Side-chain swaps in an antibody against a CopY family regulator

The target is a CopY family transcriptional regulator.

Target sequence: MASMADTQLNRALNHLGPLEGRIMRVVWEHRVEEPFSVRSVLARMPDLAYTTVMTTLARLADKGILTFTAATGRQPYRYRAAMTAGQFLIWSSRRDAQRMVERYGDLALAAFADRLDHLTAEQRERLQKLIDS

Starting antibody Fv, each chain numbered sequentially: VH: QVQLVQSGAEVKKPGASVKVSCKASGYTFTVYDMEWVRQAPRQGLEWMGEILVFNGNTRLNQKFKDRVTMTRDTSTSTVYMELSSLRSEDTAVYYCARDSREKGFDYWGQGTLVTVSS VL: DIVMTQTPLSLSVTPGQPASISCRSSQSLVSDEGENLLYWYLHKPGQPPQLLIYEASNRDSGVPDRFSGSGSGTDFTLKISRVEAEDVGVYYCMQGVETPATFGGGTKVEIK

Backbone model:
């Protein structure tokens, strides 16, 4: 029943910590205008402290999920999503797959190949669309 | 328990360089920027520049032109300020200060006296 | 560079009496979002400077409520409602609207 976009968003959020996920839901659902500041997020989540949001936005930027610019002088940083929820999910999946190959070598590749042999026709078609995009 | 601990006092001759360190603790180092401010004897405060700790980019007071370099080491949570081609008028106490983008320079190091004399 | 002019240069105050320090800037300190990017610091003897007021009127955490900041645009004031012995030092205003950040010349506050 959930759309592909809703499924991608929820899966992407599961790769984030609870607070990171709260913030990125608001960002990826476009409930704040880009570029946004710590205060923009606080307006949507007034239960949080300023320093809590500031630290979390910095962490997301360090992970490459957000980018930011520093305005002239000492004005607040202005943040943007560096990628969509779907792009983040693809990026995270590739990173995790690489980690498994680094950890288990050819055994990881064999496990992936075995799973590919058990896909339904519908699953194969969806996988092909993801590869082609 | 935010702390900024600076390196010790230095005595230098004209033409030399000095590198002052500022080690941060008690907070997430990359979230805040670091500012450098100096005070010459019987003078006011003078802003030297800042480093955006997240990416290492700097914004410098043009007064110092190419004489000042600011760097950071995220693995040791330390910021460095190097001032070259020292002159007697560079004798001052040099402060690092954490920059809360909302509140300004909210925590300061203890200061490092740099004396330039022949 | 934005010039910051403080007056007076010094104050000698009887304990318990008020003090007022003026800071004027050569240009508006109003940010694109409407905040006055004006800061007050106190430099006590033997200590590094400490932040008192940010964005013209907000006290930093732990700063006593006898300190208050006001003003907008180019004219700003720091008031101490009742000066105490621990308030002795040099007070500086600073602008943060453009690079380089610039400080006023300072106002020395002493107890009589």
């Amino acid at each position: 029943m959930a759309s592909m976009a809703d499924t991608q968003l929820n899966r992407a959020l599961n790769h984030l910590g609870p607070l990171e996920g709260r913030i990125m839901r608001v960002v990826w659902e476009h409930r704040v205008e880009e570029p946004f500041s710590v205060r923009s997020v606080l307006a949507r989540m007034p239960d949080l402290a300023y320093t809590t949001v500031m630290t979390t936005l910095a962490r997301l930027a360090d992970k490459g999920i957000l980018t930011f610019t520093a305005a002239t002088g000492r004005q607040p940083y202005r943040y943007r999503a560096a990628m969509t929820a779907g792009q983040f999910l693809i990026w995270s999946s590739r990173r995790d797959a690489q980690r498994m190959v680094e950890r288990y070598g050819d055994l990881a590749l064999a496990a992936f190949a075995d799973r590919l042999d058990h896909l339904t026709a519908e699953q194969r078609e969806r996988l092909q669309k993801l590869i082609d995009s | 328990q935010v702390q900024l601990v600076q390196s010790g006092a230095e005595v230098k001759k004209p033409g030399a360089s000095v590198k002052v360190s500022c080690k941060a603790s008690g907070y997430t180092f990359t979230v805040y920027d670091m500012e450098w401010v100096r005070q010459a004897p019987r003078q006011g405060l003078e802003w030297m520049g800042e480093i955006l700790v997240f990416n290492g980019n700097t914004r410098l007071n043009q007064k110092f032109k190419d004489r000042v370099t600011m760097t950071r080491d995220t693995s040791t949570s330390t910021v460095y300020m190097e001032l070259s081609s020292l002159r007697s008028e560079d004798t001052a106490v040099y402060y690092c200060a954490r920059d809360s983008r909302e509140k300004g320079f909210d925590y300061w190091g203890q200061g490092t006296l740099v004396t330039v004399s022949s | 560079d934005i010039v910051m002019t403080q007056t007076p240069l010094s104050l000698s105050v009887t304990p318990g009496q008020p003090a007022s320090i003026s800071c004027r800037s050569s240009q508006s300190l109003v940010s694109d979002e409407g905040e006055n990017l004006l800061y007050w610091y106190l430099h006590k003897p033997g200590q590094p400077p400490q932040l008192l007021i940010y964005e013209a009127s907000n006290r930093d955490s732990g700063v006593p409520d006898r300190f208050s900041g006001s003003g907008s645009g180019t004219d700003f004031t720091l008031k101490i409602s009742r000066v105490e012995a621990e308030d002795v030092g040099v007070y500086y205003c600073m602008q943060g609207v453009e690079t380089p950040a610039t400080f006023g010349g300072g106002t020395k506050v002493e107890i009589k």

Every structure and effect on binding here is a computed prediction, presumably a reasonable guess but not a measurement.

Q: Heavy-chain R59 hydrogen-bonds to the backbone of target A70, A71 and G73. What does R59S do?

A: Predicted binding is essentially unchanged. Serine makes no lasting contact, so those bonds appear dispensable. The starting design remains the incumbent, the best so far and the base for the next swap.

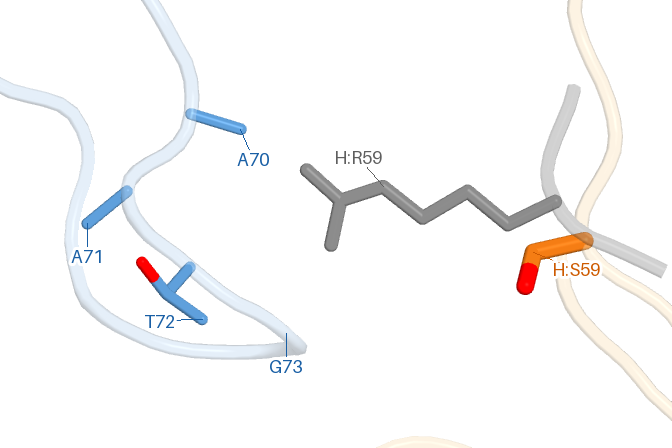
Heavy-chain R59S near target A70 to G73, with the old side chain gray, the new one orange and target residues blue. The close-ups each come from a single predicted structure, whose polar contacts are dashed; the text follows the consensus of the predictions, so the two can differ.

Q: What about heavy-chain S100D with light-chain S31A and T99S? S100 has no stable contact, S31 rests against target Q75, and T99 grazes target G73.

A: The predicted effect is negative. The antibody cannot be placed reliably on the target, so no contacts explain the loss.

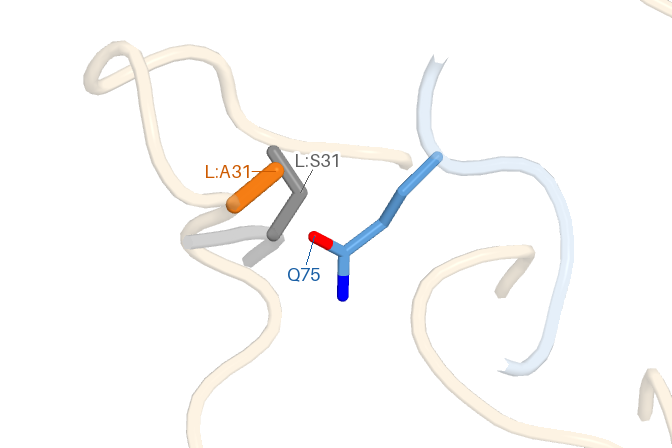
Light-chain S31A beside target Q75.

Q: Heavy-chain Y32 lies against target M54. How does the larger ring of Y32W fare?

A: The modelled interaction holds steady. Tryptophan meets the same methionine, apparently gaining nothing from its size, and tyrosine stays.

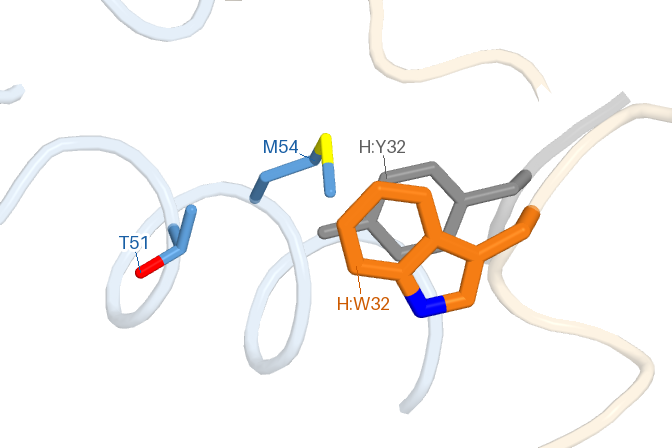
Heavy-chain Y32W with target T51 and M54.

Q: What if light-chain S31, next to target Q75, changes alone through S31F?

A: Predicted binding is weaker, and no dependable bound arrangement emerges. The ring may be too bulky, though the design with alanine here also suffered, so serine itself may suit this spot.

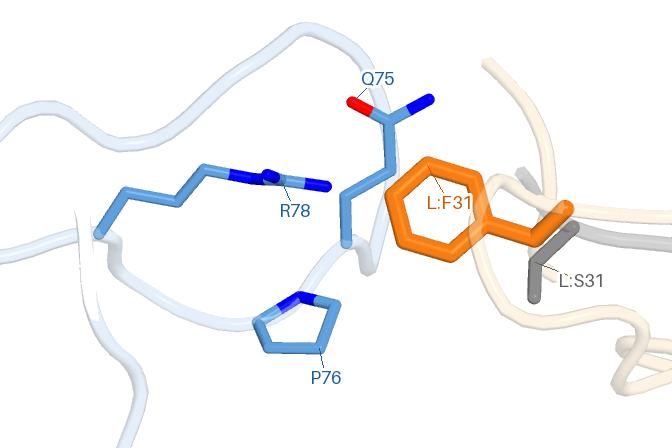
Light-chain S31F with target Q75, P76 and R78.

Q: How does heavy-chain E102Y combine with light-chain G96E and E98L? E102 forms a salt bridge with target R39 and touches target Y50. G96 shares a backbone hydrogen bond with target R74, and E98 brushes target G73.

A: The predicted effect is neutral, and the incumbent stays. Tyrosine keeps the target Y50 contact but loses the bridge, the new glutamate pairs with target R74, and leucine hardly engages. Gains and losses may cancel.

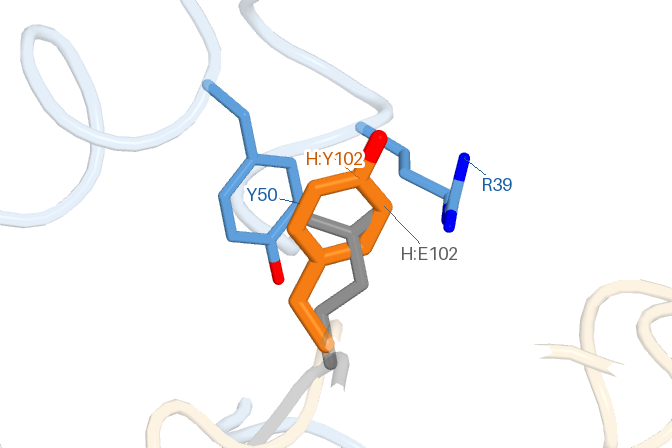
Heavy-chain E102Y with target R39 and Y50.

Q: Light-chain Y39 only skims target R74. Does Y39Q matter?

A: Predicted binding is about the same, so tyrosine remains. Glutamine is equally peripheral, which probably explains why.

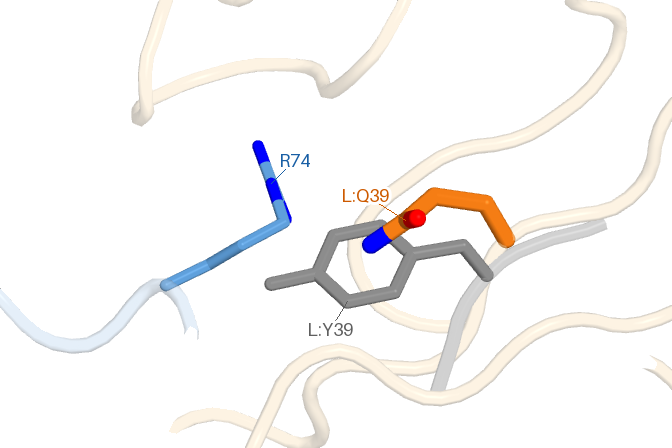
Light-chain Y39Q near target R74.

Q: Light-chain T99 just reaches target G73. What happens with T99D?

A: The modelled interface improves, making this the incumbent. Aspartate forms a salt bridge with target R74 and hydrogen-bonds to the backbone of target G73, while its own backbone bonds to target T72. A short acid seems well matched to this loop's exposed backbone and positive charge.

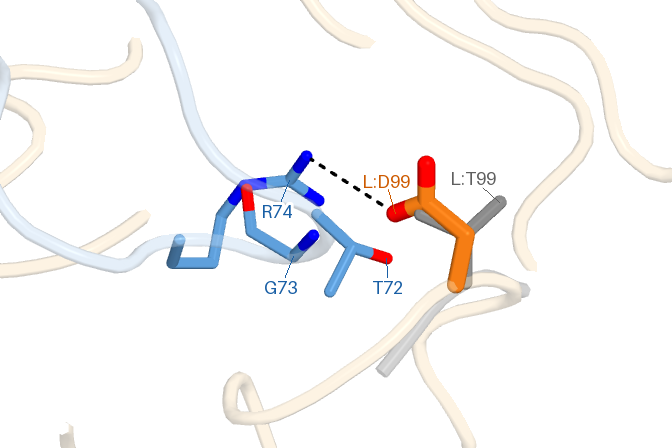
Light-chain T99D with target T72, G73 and R74.

Q: What follows from heavy-chain R59Q and R101Y plus light-chain E55D? Both arginines bond to the target loop's backbone, R101 also leans on target R74 and Y77, and E55 pairs with target R39.

A: The modelled interaction gets weaker. Tyrosine still touches target R74 and Y77 and hydrogen-bonds to the latter, but the other two new residues lose contact. Aspartate may be too short to reach target R39, though its share of the loss is not isolated.

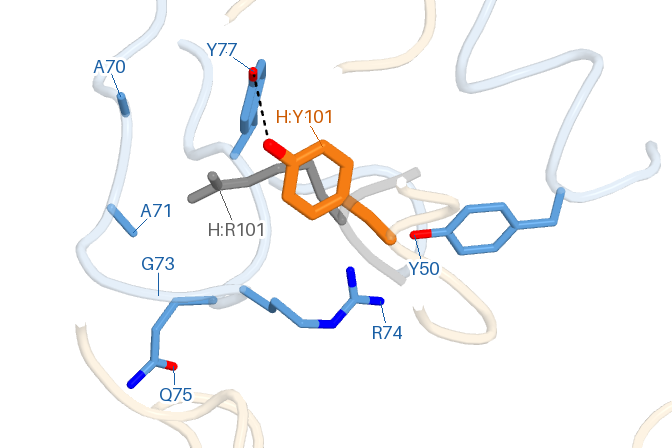
Heavy-chain R101Y among target residues including G73, R74, Q75 and Y77.

Q: Heavy-chain R101 bonds to the backbone of target G73 and Q75, besides touching target R74 and Y77. What does R101S do alone?

A: Predicted binding is largely unchanged, and arginine is retained. Serine hydrogen-bonds to target Y50 instead. Removing a positive charge near target R74 may offset the lost contacts.

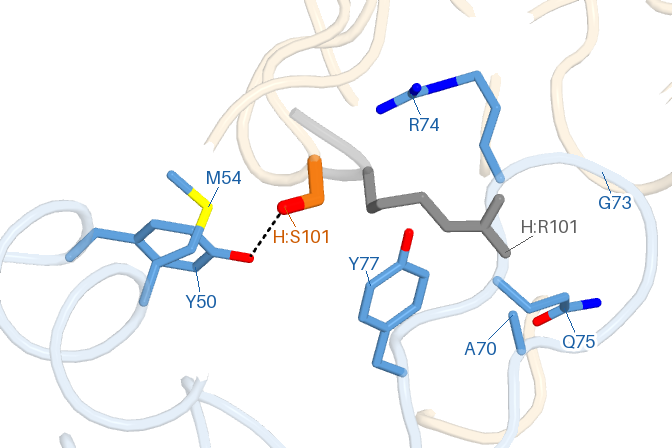
Heavy-chain R101S among target residues including Y50, R74 and Y77.

Q: Light-chain E33 hydrogen-bonds to target S37 and touches target P76. How does E33F compare?

A: Predicted binding is stronger, and the swap is carried forward. The ring nestles against target P35, F36, S37, P76 and R78, while neighboring light-chain D32 gains a salt bridge to that arginine. Broader packing plausibly outweighs the lost hydrogen bond.

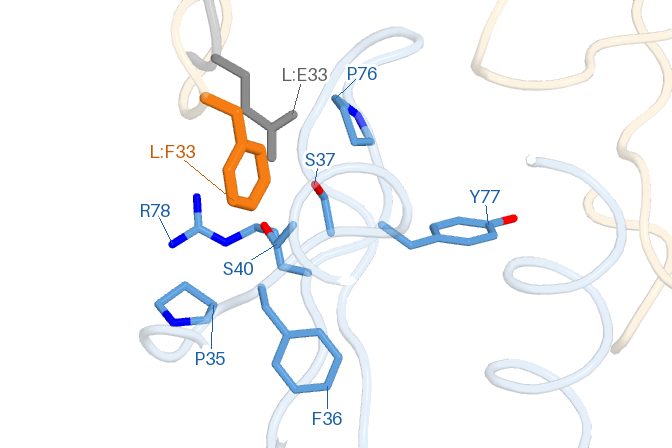
Light-chain E33F with target residues including P35, F36, S37, P76 and R78.

Q: Heavy-chain D99 now touches target R74 without a salt bridge. What comes of D99F?

A: The modelled interface neither improves nor deteriorates, so aspartate stays. Phenylalanine also lies against target R74, perhaps an adequate substitute, although some heavy-chain contacts with target M54 and Y77 disappear.

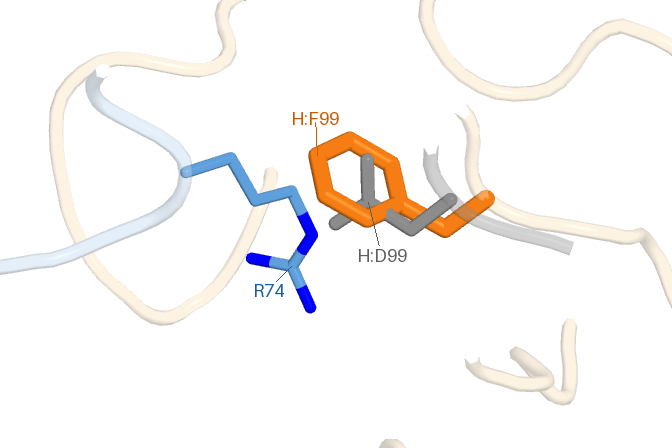
Heavy-chain D99F beside target R74.

Q: What about heavy-chain R59Y with light-chain G96E and D99Q? R59 and G96 bond to the target loop's backbone, and D99 holds target T72, G73 and R74.

A: Predicted binding is sharply reduced. Tyrosine loses contact, glutamate touches target R74 without a salt bridge, and glutamine merely rests on target G73. Losing the light-chain aspartate is a likely contributor, given its earlier benefit, but the other swaps may add to the damage.

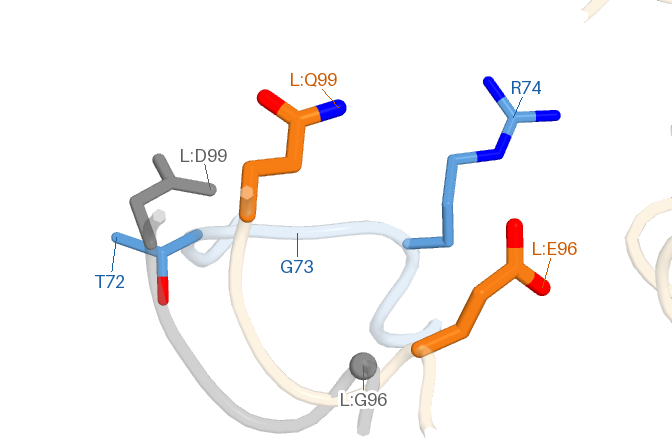
Light-chain D99Q and G96E with target T72, G73 and R74.

Q: How does heavy-chain E102F fare with light-chain E55S and G96D? The old residues contact target Y50, R39 and the R74 backbone, respectively.

A: The modelled interface deteriorates badly. Phenylalanine meets target R39 and Y50, and aspartate bridges to target R74, but serine gives up the salt bridge to target R39. That loss, or crowding of acids around target R74, could be responsible.

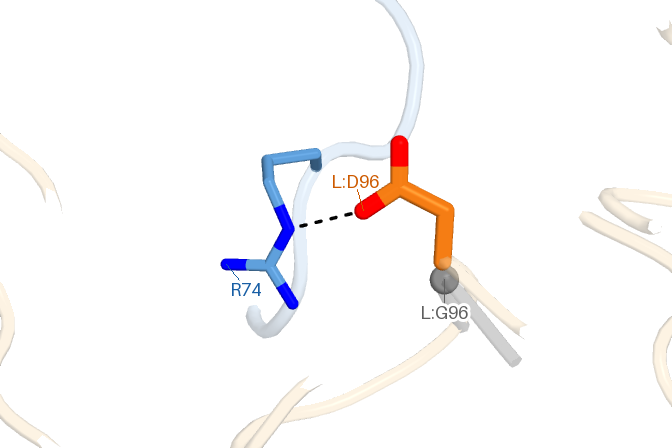
Light-chain G96D beside target R74.

Q: What happens with heavy-chain F54R and E102Y plus light-chain F33E? F54 touches target D62, E102 touches target Y50, and F33 covers the patch around target S37 and P76.

A: The predicted effect is positive, and all three swaps enter the incumbent. Arginine pairs with target D62 and lies along target A58 and F68. Tyrosine keeps the target Y50 contact, and the restored glutamate bonds to target S37 and R39. Better charge matching is a plausible reason, though no single swap can be credited.

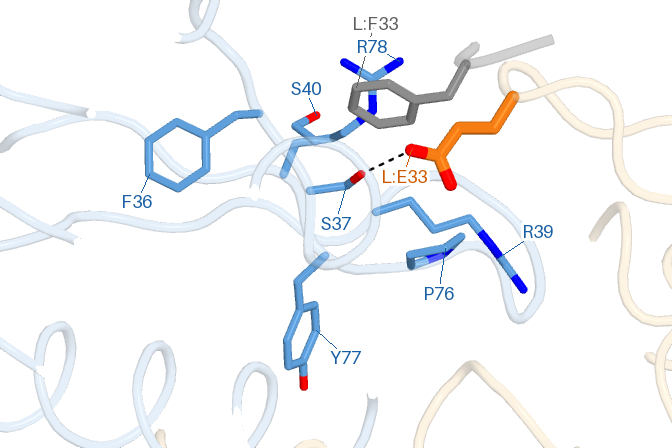
Light-chain F33E with target residues including S37, R39 and P76.

Q: Heavy-chain E50 now forms a salt bridge with target R74. What does E50P do?

A: Predicted binding is reduced. Proline makes no lasting contact, and heavy-chain R59 lets go of target A70 and A71. Both the missing charge and a distorted backbone could contribute.

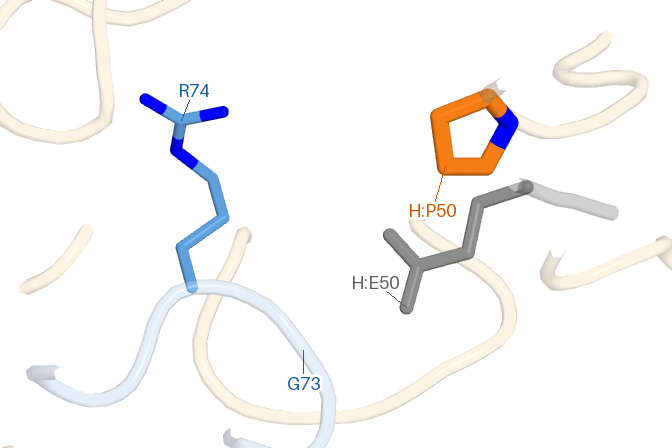
Heavy-chain E50P with target G73 and R74.

Q: Heavy-chain R59 bonds to the backbone of target A70 and A71. Does R59K make a difference?

A: The modelled interaction stays level, and the incumbent stands. Lysine bonds to the backbone of target A71 and G73. As with serine earlier, the position seems tolerant.

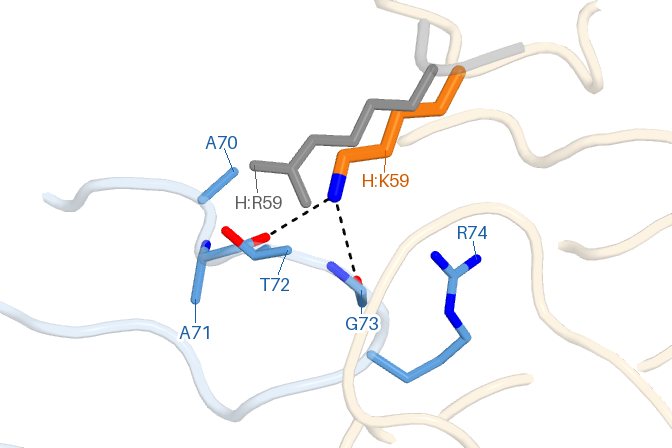
Heavy-chain R59K with target A70 to R74.

The best design overall carries light-chain T99D and heavy-chain F54R and E102Y. Its predicted binding is far stronger than the start's, with moderate confidence in the modelled interface.

Final sequence: VH: QVQLVQSGAEVKKPGASVKVSCKASGYTFTVYDMEWVRQAPRQGLEWMGEILVRNGNTRLNQKFKDRVTMTRDTSTSTVYMELSSLRSEDTAVYYCARDSRYKGFDYWGQGTLVTVSS VL: DIVMTQTPLSLSVTPGQPASISCRSSQSLVSDEGENLLYWYLHKPGQPPQLLIYEASNRDSGVPDRFSGSGSGTDFTLKISRVEAEDVGVYYCMQGVEDPATFGGGTKVEIK

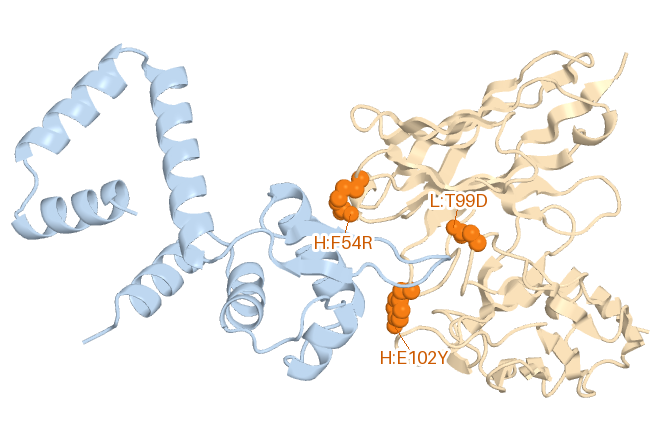
The final complex, with the target pale blue, the antibody pale orange and side chains that differ from the start as orange spheres.

The predictions favor acids around the target's arginines. Target R74 pairs with heavy-chain E35, E50 and D99 and with light-chain D99, whose benefit shows in a single swap. Target R39 pairs with light-chain E33, E35 and E55, although phenylalanine at light-chain 33 beats glutamate when compared alone. Along the target's helix, the favored combination puts a positive side chain at heavy-chain 54 against target D62, and aromatic rings at heavy-chain 102 and 32 against target Y50 and M54.

Heavy-chain 59, 99 and 101 tolerate the single swaps tried. The predictions argue against bulk at light-chain 31 and proline at heavy-chain 50 and, from combined swaps only, against replacing light-chain E55 or D99. An extra acid at light-chain 96 appears in no design with improved predicted binding, so where a charge sits seems to matter more than how many are added.